# Reading a nanobody interface through its side chains

The target is a LysR-family transcriptional regulator from Alphaproteobacteria.

Target sequence: MISTLVANLEVDLDVELFDRSRRYPTLTKAGETLISQAEILLERHSRFLAVADALSVTLESRVTLAMAPHIKLANLGEIIRDFSAEFPSVDVEIQSFTAGEIQRLIKQGAVDLGIILEPEGIPEAIDFRSLGTLRLVCVSHPNSPLALKPSVSWEELRLHRQILLKEAENANSAILKASSSIWQVSTATEAIDLVQADLGWSALPMHAVDAFVQTGALKILPLQFETKPYAERPVDMIWSFEKPMGQATAKLLDTLSEKGIIQNSVVT

Starting nanobody, numbered sequentially along the chain: QVQLQESGGGLVQAGGSLRLSCAASGSIGSIDRMGWYRQAPGKQREFVAISVGGRTDYAGSVKGRFTISRDNAKNTVYLQMNSLEPEDTAVYYCNVYYNGILYWGQGTQVTVSA

Predicted starting complex, target first:
Amino acid sequence: MISTLVANLEVDLDVELFDRSRRYPTLTKAGETLISQAEILLERHSRFLAVADALSVTLESRVTLAMAPHIKLANLGEIIRDFSAEFPSVDVEIQSFTAGEIQRLIKQGAVDLGIILEPEGIPEAIDFRSLGTLRLVCVSHPNSPLALKPSVSWEELRLHRQILLKEAENANSAILKASSSIWQVSTATEAIDLVQADLGWSALPMHAVDAFVQTGALKILPLQFETKPYAERPVDMIWSFEKPMGQATAKLLDTLSEKGIIQNSVVT
Amino acid sequence: QVQLQESGGGLVQAGGSLRLSCAASGSIGSIDRMGWYRQAPGKQREFVAISVGGRTDYAGSVKGRFTISRDNAKNTVYLQMNSLEPEDTAVYYCNVYYNGILYWGQGTQVTVSA
Repeated sequence: MISTLVANLEVDLDVELFDRSRRYPTLTKAGETLISQAEILLERHSRFLAVADALSVTLESRVTLAMAPHIKLANLGEIIRDFSAEFPSVDVEIQSFTAGEIQRLIKQGAVDLGIILEPEGIPEAIDFRSLGTLRLVCVSHPNSPLALKPSVSWEELRLHRQILLKEAENANSAILKASSSIWQVSTATEAIDLVQADLGWSALPMHAVDAFVQTGALKILPLQFETKPYAERPVDMIWSFEKPMGQATAKLLDTLSEKGIIQNSVVT
Repeated sequence: QVQLQESGGGLVQAGGSLRLSCAASGSIGSIDRMGWYRQAPGKQREFVAISVGGRTDYAGSVKGRFTISRDNAKNTVYLQMNSLEPEDTAVYYCNVYYNGILYWGQGTQVTVSA
């Protein structure tokens, strides 16, 4: 059955997809080349069916938005106020989870829209739209050995204790985890407390530390590699393309995509 | 270590076209995710276009006017910008995501005169 369907496809395409010269078939180079295209085609077919299903009028009783920790939208309140005025019967739930948890909950249908730091690849069965960037900075106590230097190299960061936020499954990025000496904390508040006690340096969202930097309670480290110290981390909105999207969810998605502002500073 | 080199920026009149390039070099294999962002004076860096896993996406303000493409053999991403408007004036940055690390280019200036 399956072997017959594959053989027919090979005839229709005029290529061999499997090498059957051995006991167990293996993909040819043509088969390897076409498998990624076949996956894209199957994803587009699923998307077509989801769009057709969404043409039926459906209004959800609730829309659930999940955001990775430390990502904030400067105008979230305005967006939700306008959304609730348009959809007064729809409840809004906003939750905070790790990027991996958000992806899992979207696949399960427990979360409608997710906002996460950019993953390296595209998650299976998940569609995305890029929003903007989150700015991260390296900070320490202003009198720390690192802060007193005219410039700081990656080697120097690696040799001093880093206070690392434990939330992200993407902690392998050079900006999030750089030191060989790590203390882990769960929140930016805890990280700031430890950094203010001169117990190490941390890479934190600018919006979380901006007020402390302006008062001189923390210092942005003078990093030798200027293209990295104010890391611009892309932020993606994600959702399932395998599940029908309701009318209110679709509107919130469009509004967030067009009007959402990633918060990077609390003061101008 | 990945190094990015952007080129193709410049001054152009409204309605004109430019093509940006960004080449990734260093000891690297294939790169799956490559993108373009831009930053106008006094504004935050904003998304323009992305290419990942054979899929593309665009900011609404550039859709239909800009086209992202890539040459995987050269690890190079391009941005074809047509029907340019003064609002497109910005520094354009490319980025790539490789082995869990996000790399940014230095940026190339695009200026669109009325």

All structures and outcomes here come from computation, so each verdict reflects a prediction and not a measured affinity.

## 1. Positions 98, 100 and 101

The first variant makes three CDR3 replacements: p.Tyr98Leu, p.Gly100Gln and p.Ile101Asp. Tyr98 grazes target Glu120, the Gly100 backbone hydrogen-bonds to that glutamate, and Ile101 packs against target Ala174.

Predicted binding is stronger, and this becomes the current lead. Gln100 hydrogen-bonds to target Glu120 and reaches Asn172, Asp101 rests against target Ser173, and Leu98 makes no lasting contact. Polar side chains may suit this polar patch, though their contributions cannot be separated.

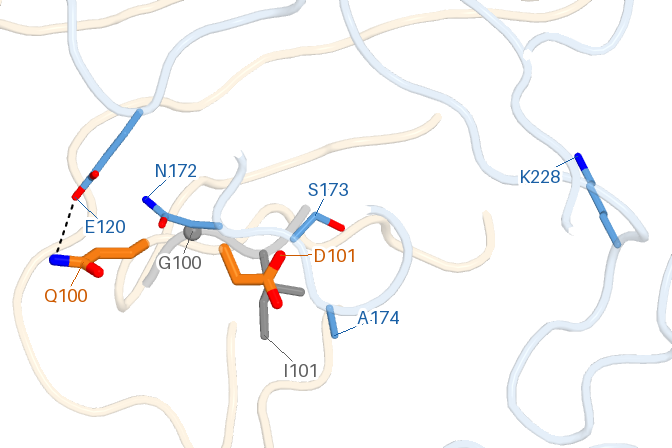
Replacements p.Gly100Gln and p.Ile101Asp near target Glu120, Asn172 and Ser173, with old side chains gray, new ones orange and target residues blue. Throughout, dashed lines are the polar contacts of just the one model drawn; the text follows the consensus of the predictions, so the two can differ.

## 2. Positions 97, 101 and 102

Next come p.Tyr97Phe, p.Asp101Pro and p.Leu102Met. Tyr97 hydrogen-bonds to target Arg233 and the Glu118 backbone, Asp101 touches target Ser173, and Leu102 lies against target Arg233 and Pro234.

This variant ranks lower and is dropped. Phe97 and Met102 still pack, while Pro101 only brushes the target. Phenylalanine lacks tyrosine's hydroxyl, and the two lost hydrogen bonds are one plausible cost.

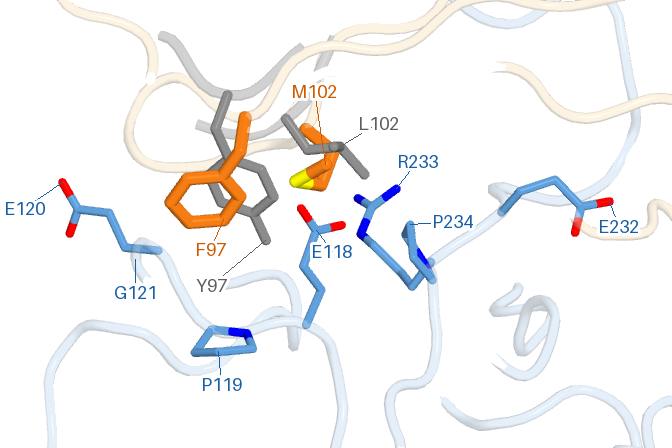
Replacements p.Tyr97Phe and p.Leu102Met beside target Glu118, Arg233 and Pro234.

## 3. Positions 57 and 101

Here p.Asp57Tyr and p.Asp101Phe exchange acids for aromatic rings. Asp57, in CDR2, forms a salt bridge with target Arg129; Asp101 touches target Ser173.

The pair is predicted to be strongly deleterious, so the lead stands. No reliable pose emerges, leaving lost charge and added bulk as untested explanations.

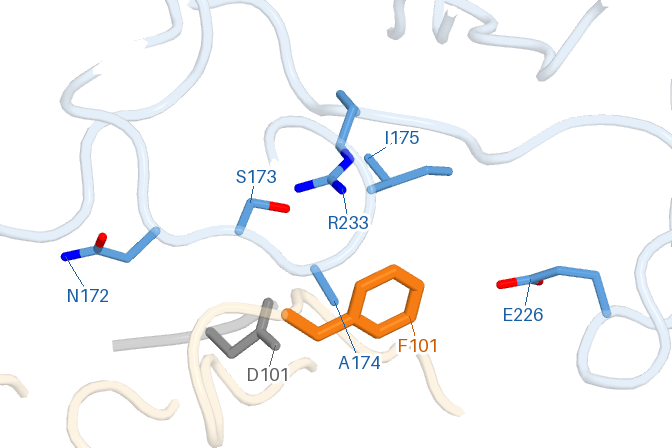
Replacement p.Asp101Phe near target Asn172, Ser173 and Ala174.

## 4. Positions 54 and 102

The replacements are p.Gly54Asn and p.Leu102Gly. Gly54 skims target Ile40, and Leu102 packs against target Arg233 and Pro234.

The effect is predicted to be neutral, and neither is kept. Asn54 hydrogen-bonds to target Ser36, while Gly102 loses contact and Tyr97 loses its bond to target Arg233. A CDR2 gain may offset a CDR3 loss.

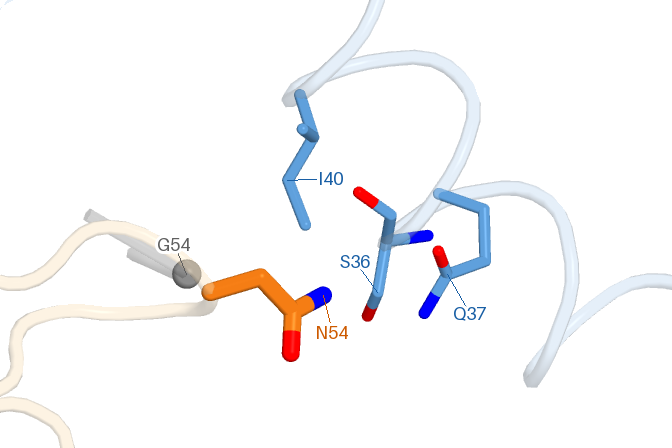
Replacement p.Gly54Asn beside target Ser36 and Ile40.

## 5. Positions 32 and 54

This variant pairs p.Asp32Asn, in CDR1, with p.Gly54Arg. The old residues only graze the target, at Glu120 and Ile40 respectively.

It ranks higher and takes over as the current lead. Arg54 forms a salt bridge with target Glu39, and Asn32 makes no persistent contact. Both replacements make the binder more positive near target acids, which may help. The pose also shifts, moving binder Arg33 from target Glu118 to Pro234.

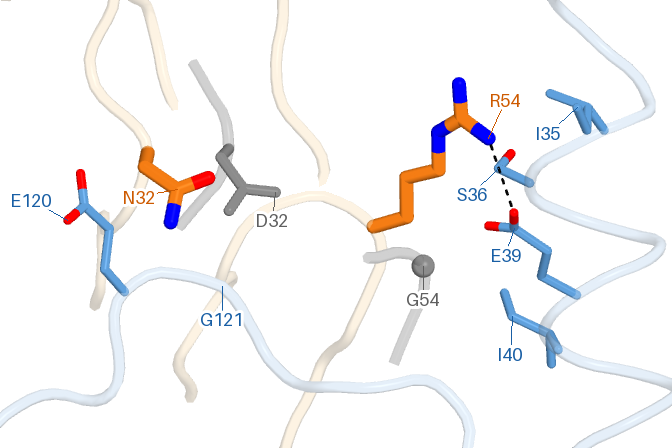
Replacements p.Gly54Arg and p.Asp32Asn with target Glu39, Ile40 and Glu120.

## 6. Positions 32, 101 and 102

Now consider p.Asn32Lys, p.Asp101Ile and p.Leu102Asn. Asn32 has no regular partner. In the shifted pose, Asp101 pairs with target Lys228 and bonds to the Glu232 backbone, though it lies near the like-charged Glu226. Leu102 packs against target Thr133, Glu232 and Pro234, and makes backbone hydrogen bonds.

Predicted binding is essentially unchanged, and the lead stays. The binder repositions: Ile101 meets target Trp154, Asn102 hydrogen-bonds to target Glu118, and Lys32 brushes target Glu120. CDR3 apparently trades one workable set of contacts for another.

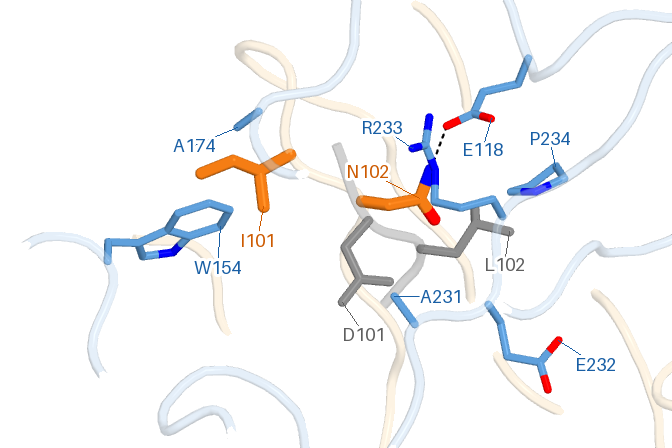
Replacements p.Leu102Asn and p.Asp101Ile with target Glu118, Trp154 and Arg233.

## 7. Positions 55 and 101

Here the replacements are p.Arg55Phe and p.Asp101Glu. Arg55 forms a salt bridge with target Glu43, hydrogen-bonds to the Ile126 backbone and packs against Ile122 and Phe128. Asp101 pairs with target Lys228.

Predicted binding is much weaker, with no dependable pose, and the variant is discarded. Glutamate preserves the charge at 101, whereas a phenyl ring cannot donate the hydrogen bond from 55. That makes Phe55 a suspect, although the longer acid could also fit poorly.

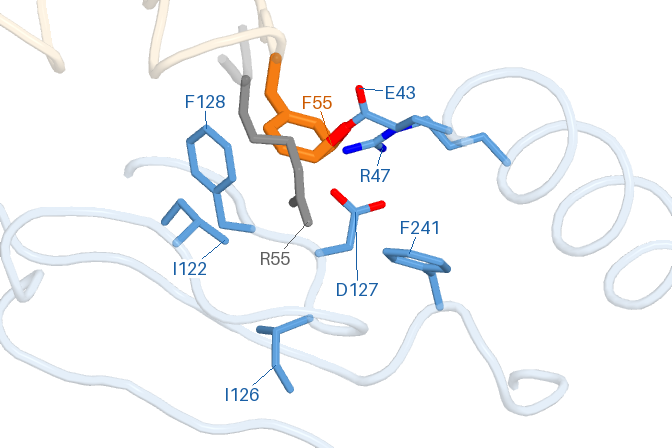
Replacement p.Arg55Phe near target Glu43, Ile126 and Phe128.

## 8. Positions 33 and 101

This variant combines p.Arg33Asn with p.Asp101Gly. Arg33 lies against target Pro234 and forms a salt bridge with Asp236; Asp101 forms one with target Lys228.

It ranks far lower and is set aside without a credible pose. Since the salt bridge from 101 disappears without penalty in variant 6, losing Arg33 may matter more, though glycine could also loosen CDR3.

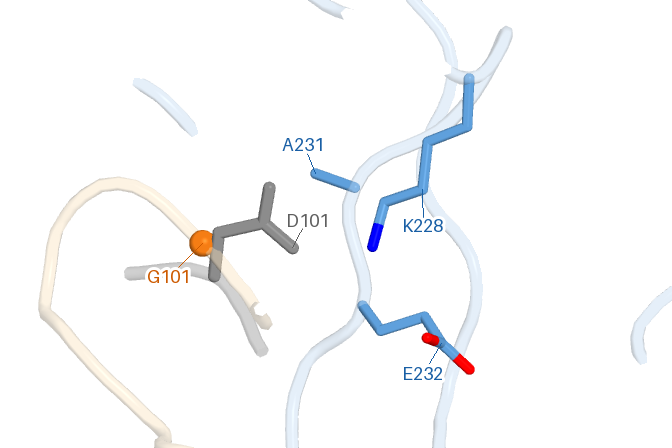
Replacement p.Asp101Gly, overlaid on the earlier pose, near target Lys228, Ala231 and Glu232.

## 9. Positions 33, 57 and 97

Three polar contacts are involved in p.Arg33Ser, p.Asp57Lys and p.Tyr97Phe. Arg33 pairs with target Asp236, Asp57 bonds to the backbone of target Ser130 beside Arg129, and Tyr97 bonds to target Arg233.

The combination is predicted to be severely deleterious and is not kept. No trustworthy pose is found. Losing a salt bridge and a hydroxyl while placing lysine near a target arginine could all contribute.

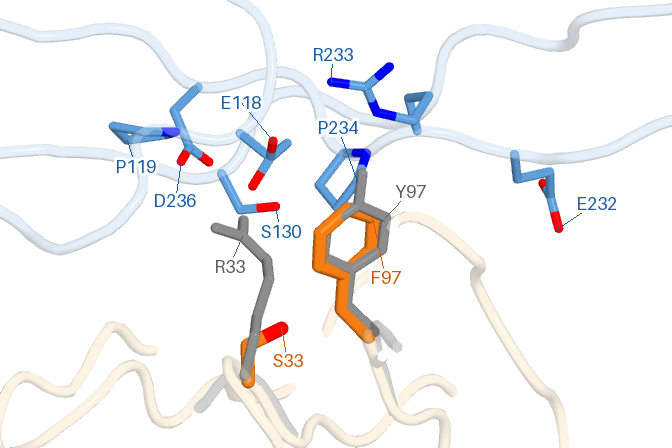
Replacements p.Tyr97Phe and p.Arg33Ser, overlaid on the earlier pose, near target Arg233, Pro234 and Asp236.

## 10. Positions 32, 33 and 50

Next are p.Asn32Asp, p.Arg33Ala and p.Ile50Ala. Asn32 lacks a stable contact, Arg33 engages target Pro234 and Asp236, and Ile50 packs against target Phe128.

Predicted binding is far weaker, so the lead holds. The pose is uncertain, but alanine is probably too short to replace either contact, and CDR1 becomes more negative beside target acids.

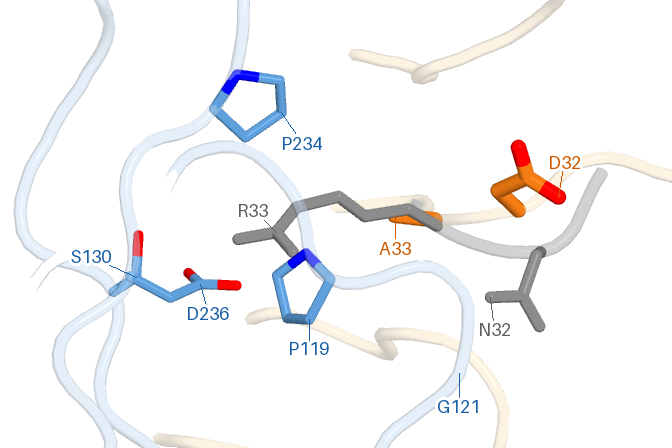
Replacements p.Arg33Ala and p.Asn32Asp, overlaid on the earlier pose, near target Gly121, Pro234 and Asp236.

## 11. Positions 55 and 97

This variant carries p.Arg55Pro and p.Tyr97Phe. Arg55 bonds to target Glu43 and the Ile126 backbone; Tyr97 bonds to target Arg233.

It ranks much lower and is rejected. In a shifted pose, Pro55 loses contact, Phe97 packs against target Glu118 and Glu120, and Asp101 leaves target Lys228. Neither new side chain can hydrogen-bond, which may explain the rearrangement.

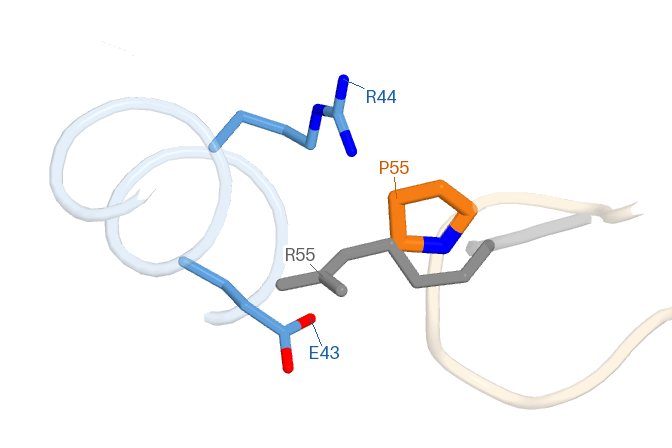
Replacement p.Arg55Pro near target Glu43 and Arg44, with the old binder overlaid on the new pose.

## 12. Positions 54, 100 and 101

The replacements are p.Arg54Lys, p.Gln100Gly and p.Asp101Ile. Arg54 pairs with target Glu39, Gln100 lightly touches several target residues including Ser173, and Asp101 pairs with target Lys228.

Together they are predicted to be neutral, leaving the lead in place. Lys54 preserves the salt bridge, while Gly100 and Ile101 make only glancing contacts. Removing Asp101 may sacrifice attraction to target Lys228 while relieving repulsion from Glu226.

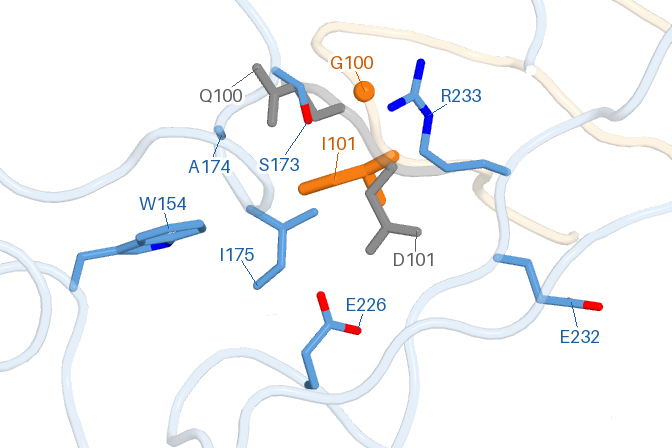
Replacements p.Gln100Gly and p.Asp101Ile near target Ser173, Glu226 and Glu232.

## 13. Positions 33, 52 and 55

Here p.Arg33Trp, p.Val52Ile and p.Arg55Val appear together. Val52 and Arg55 both pack against target Ile122 and Phe128, while Arg33 and Arg55 pair with target Asp236 and Glu43 respectively.

Predicted binding is much weaker, and none is retained. There is no reliable pose to inspect, but losing both arginines' polar contacts seems a likelier cause than the modest enlargement at 52.

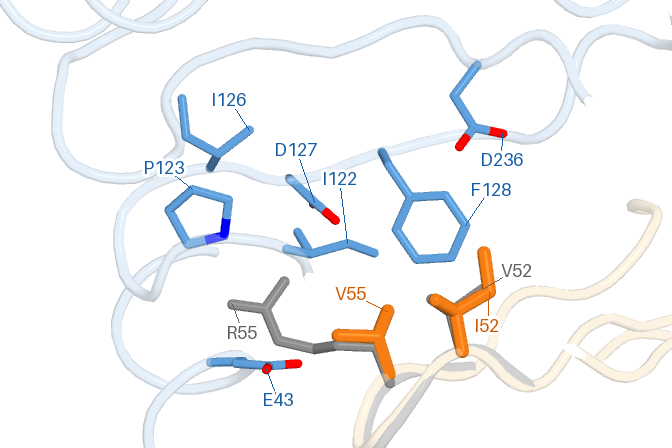
Replacements p.Arg55Val and p.Val52Ile, overlaid on the earlier pose, near target Glu43, Ile122 and Phe128.

## 14. Positions 50, 52 and 55

Three CDR2 replacements follow: p.Ile50Val, p.Val52Tyr and p.Arg55Gln. All three old residues touch target Phe128, and Arg55 also bonds to target Glu43 and the Ile126 backbone.

The set is predicted to be beneficial and becomes the current lead. Tyr52 packs against target Ile122 and Phe128 and hydrogen-bonds to Glu118 and the Gly121 backbone. Val50 still touches Phe128. Gln55 gives up the salt bridge but keeps the backbone bond, which phenylalanine, proline and valine side chains cannot make. The gain may come from Tyr52 combining packing with polar contacts, though it is never tested alone.

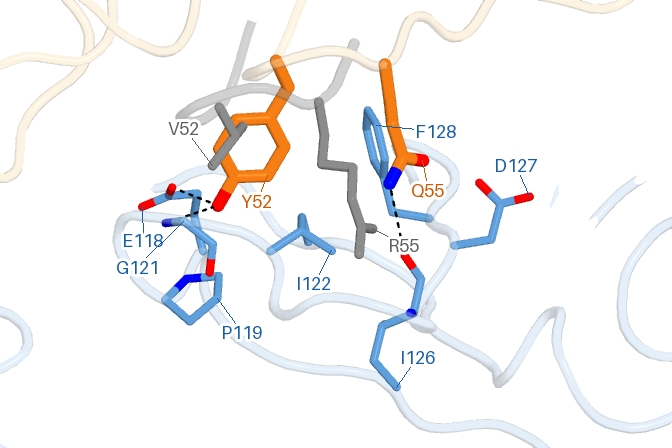
Replacements p.Arg55Gln and p.Val52Tyr with target Glu118, Gly121, Ile126 and Phe128.

## 15. Positions 32, 52 and 57

This variant introduces p.Asn32Leu, p.Tyr52Arg and p.Asp57Ser. Asn32 grazes target Gly121, Tyr52 spans target Glu118 and Phe128, and Asp57 pairs with target Arg129.

It ranks about level with the lead, which is retained. Arg52 forms a salt bridge with target Glu118, Leu32 packs against target Ile122, and Ser57 bonds to the backbone of target Phe128. These contacts may compensate for those lost.

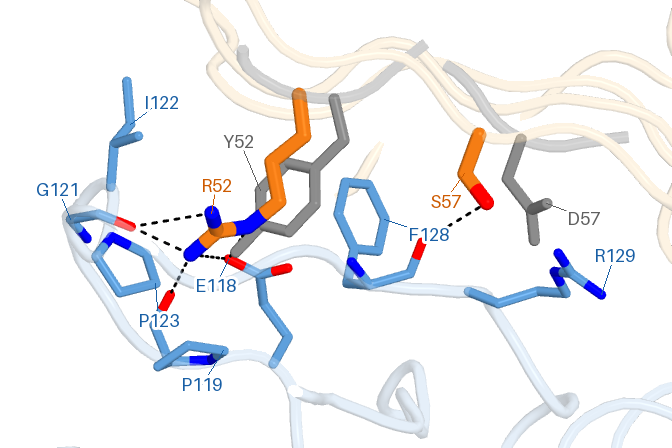
Replacements p.Tyr52Arg and p.Asp57Ser with target Glu118, Phe128 and Arg129.

## 16. Positions 52, 54 and 57

Now p.Tyr52Arg accompanies p.Arg54Tyr and p.Asp57Glu. Tyr52 bonds to target Glu118 and Gly121, Arg54 has no lasting contact in this lead, and Asp57 engages target Arg129 and the Ser130 backbone.

The variant ranks far lower and is dropped. Yet Arg52 pairs with target Glu118 and Asp236, Tyr54 packs against target Ile122, and Glu57 keeps the salt bridge, though not the Ser130 bond. The contacts do not explain so large a fall.

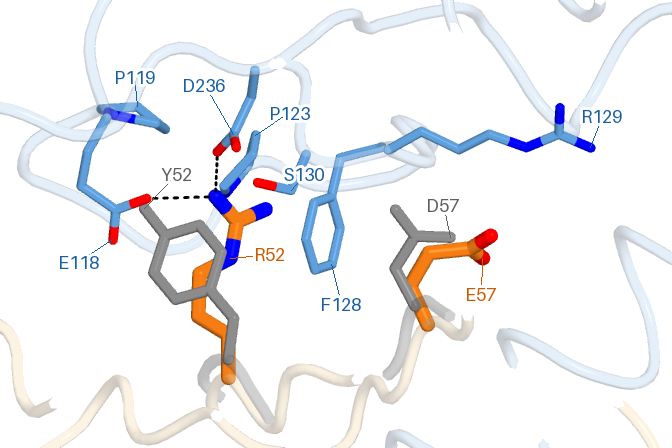
Replacements p.Tyr52Arg and p.Asp57Glu with target Glu118, Arg129 and Asp236.

## 17. Positions 57, 101 and 102

The replacements are p.Asp57Ser, p.Asp101Ile and p.Leu102Gln. The aspartates pair with target Arg129 and Lys228 respectively, and Leu102 lies against target Thr133, Glu232 and Pro234.

Predicted binding is far weaker, so the lead stands. Both salt bridges vanish, and Gln102 bonds to target Glu118 while Tyr52 loses that contact. Ser57 and Ile101 each appear in neutral variants, so the cause may be their combined loss of contacts or the displacement of Tyr52.

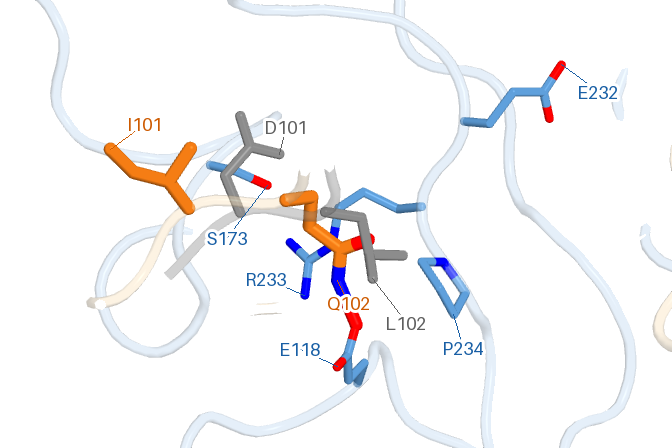
Replacements p.Leu102Gln and p.Asp101Ile near target Glu118, Arg233 and Pro234, with the old binder overlaid on the new pose.

## The resulting design

Variant 14 is the best overall, carrying its own replacements and those of variants 1 and 5. It ranks far above the starting nanobody, with a confidently predicted interface.

Final sequence: QVQLQESGGGLVQAGGSLRLSCAASGSIGSINRMGWYRQAPGKQREFVAVSYGRQTDYAGSVKGRFTISRDNAKNTVYLQMNSLEPEDTAVYYCNVYLNQDLYWGQGTQVTVSA

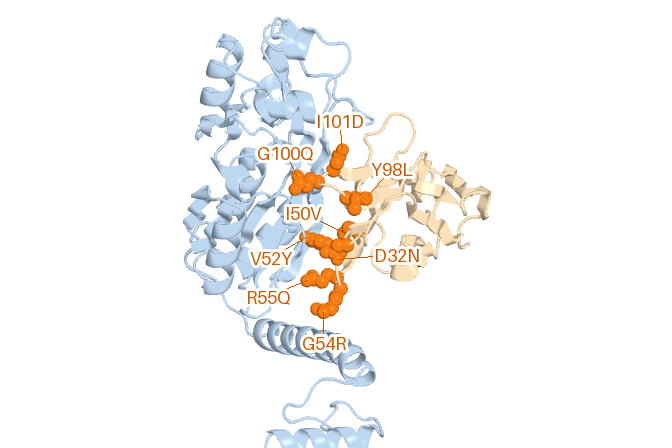
The final complex, with the target pale blue, the binder pale orange and side chains that differ from the start as orange spheres.

## What this target wants from a binder

The predictions favor packing around target Phe128 and Pro234, supported by well-placed polar bonds. Around Phe128, they favor a medium-sized aliphatic residue at binder position 50, tyrosine at 52 to reach target Glu118 and Gly121, and a donor such as glutamine at 55 for the target's Ile126 backbone. Binder Asp57 complements target Arg129, although serine is tolerated in one setting.

Around Pro234, they favor binder Arg33 opposite target Asp236, and Tyr97 with its hydroxyl available to target Arg233. Binder Asp101 and Leu102 fit the target's Lys228 to Pro234 stretch but are sometimes replaceable, as are the residues at 32, 54 and 100.

The predictions argue against removing Arg33, placing phenylalanine at 97, using a nonpolar residue at 55, or losing both aspartates at 57 and 101. Every such variant ranks lower, though always with several replacements at once, so these are patterns and not isolated effects.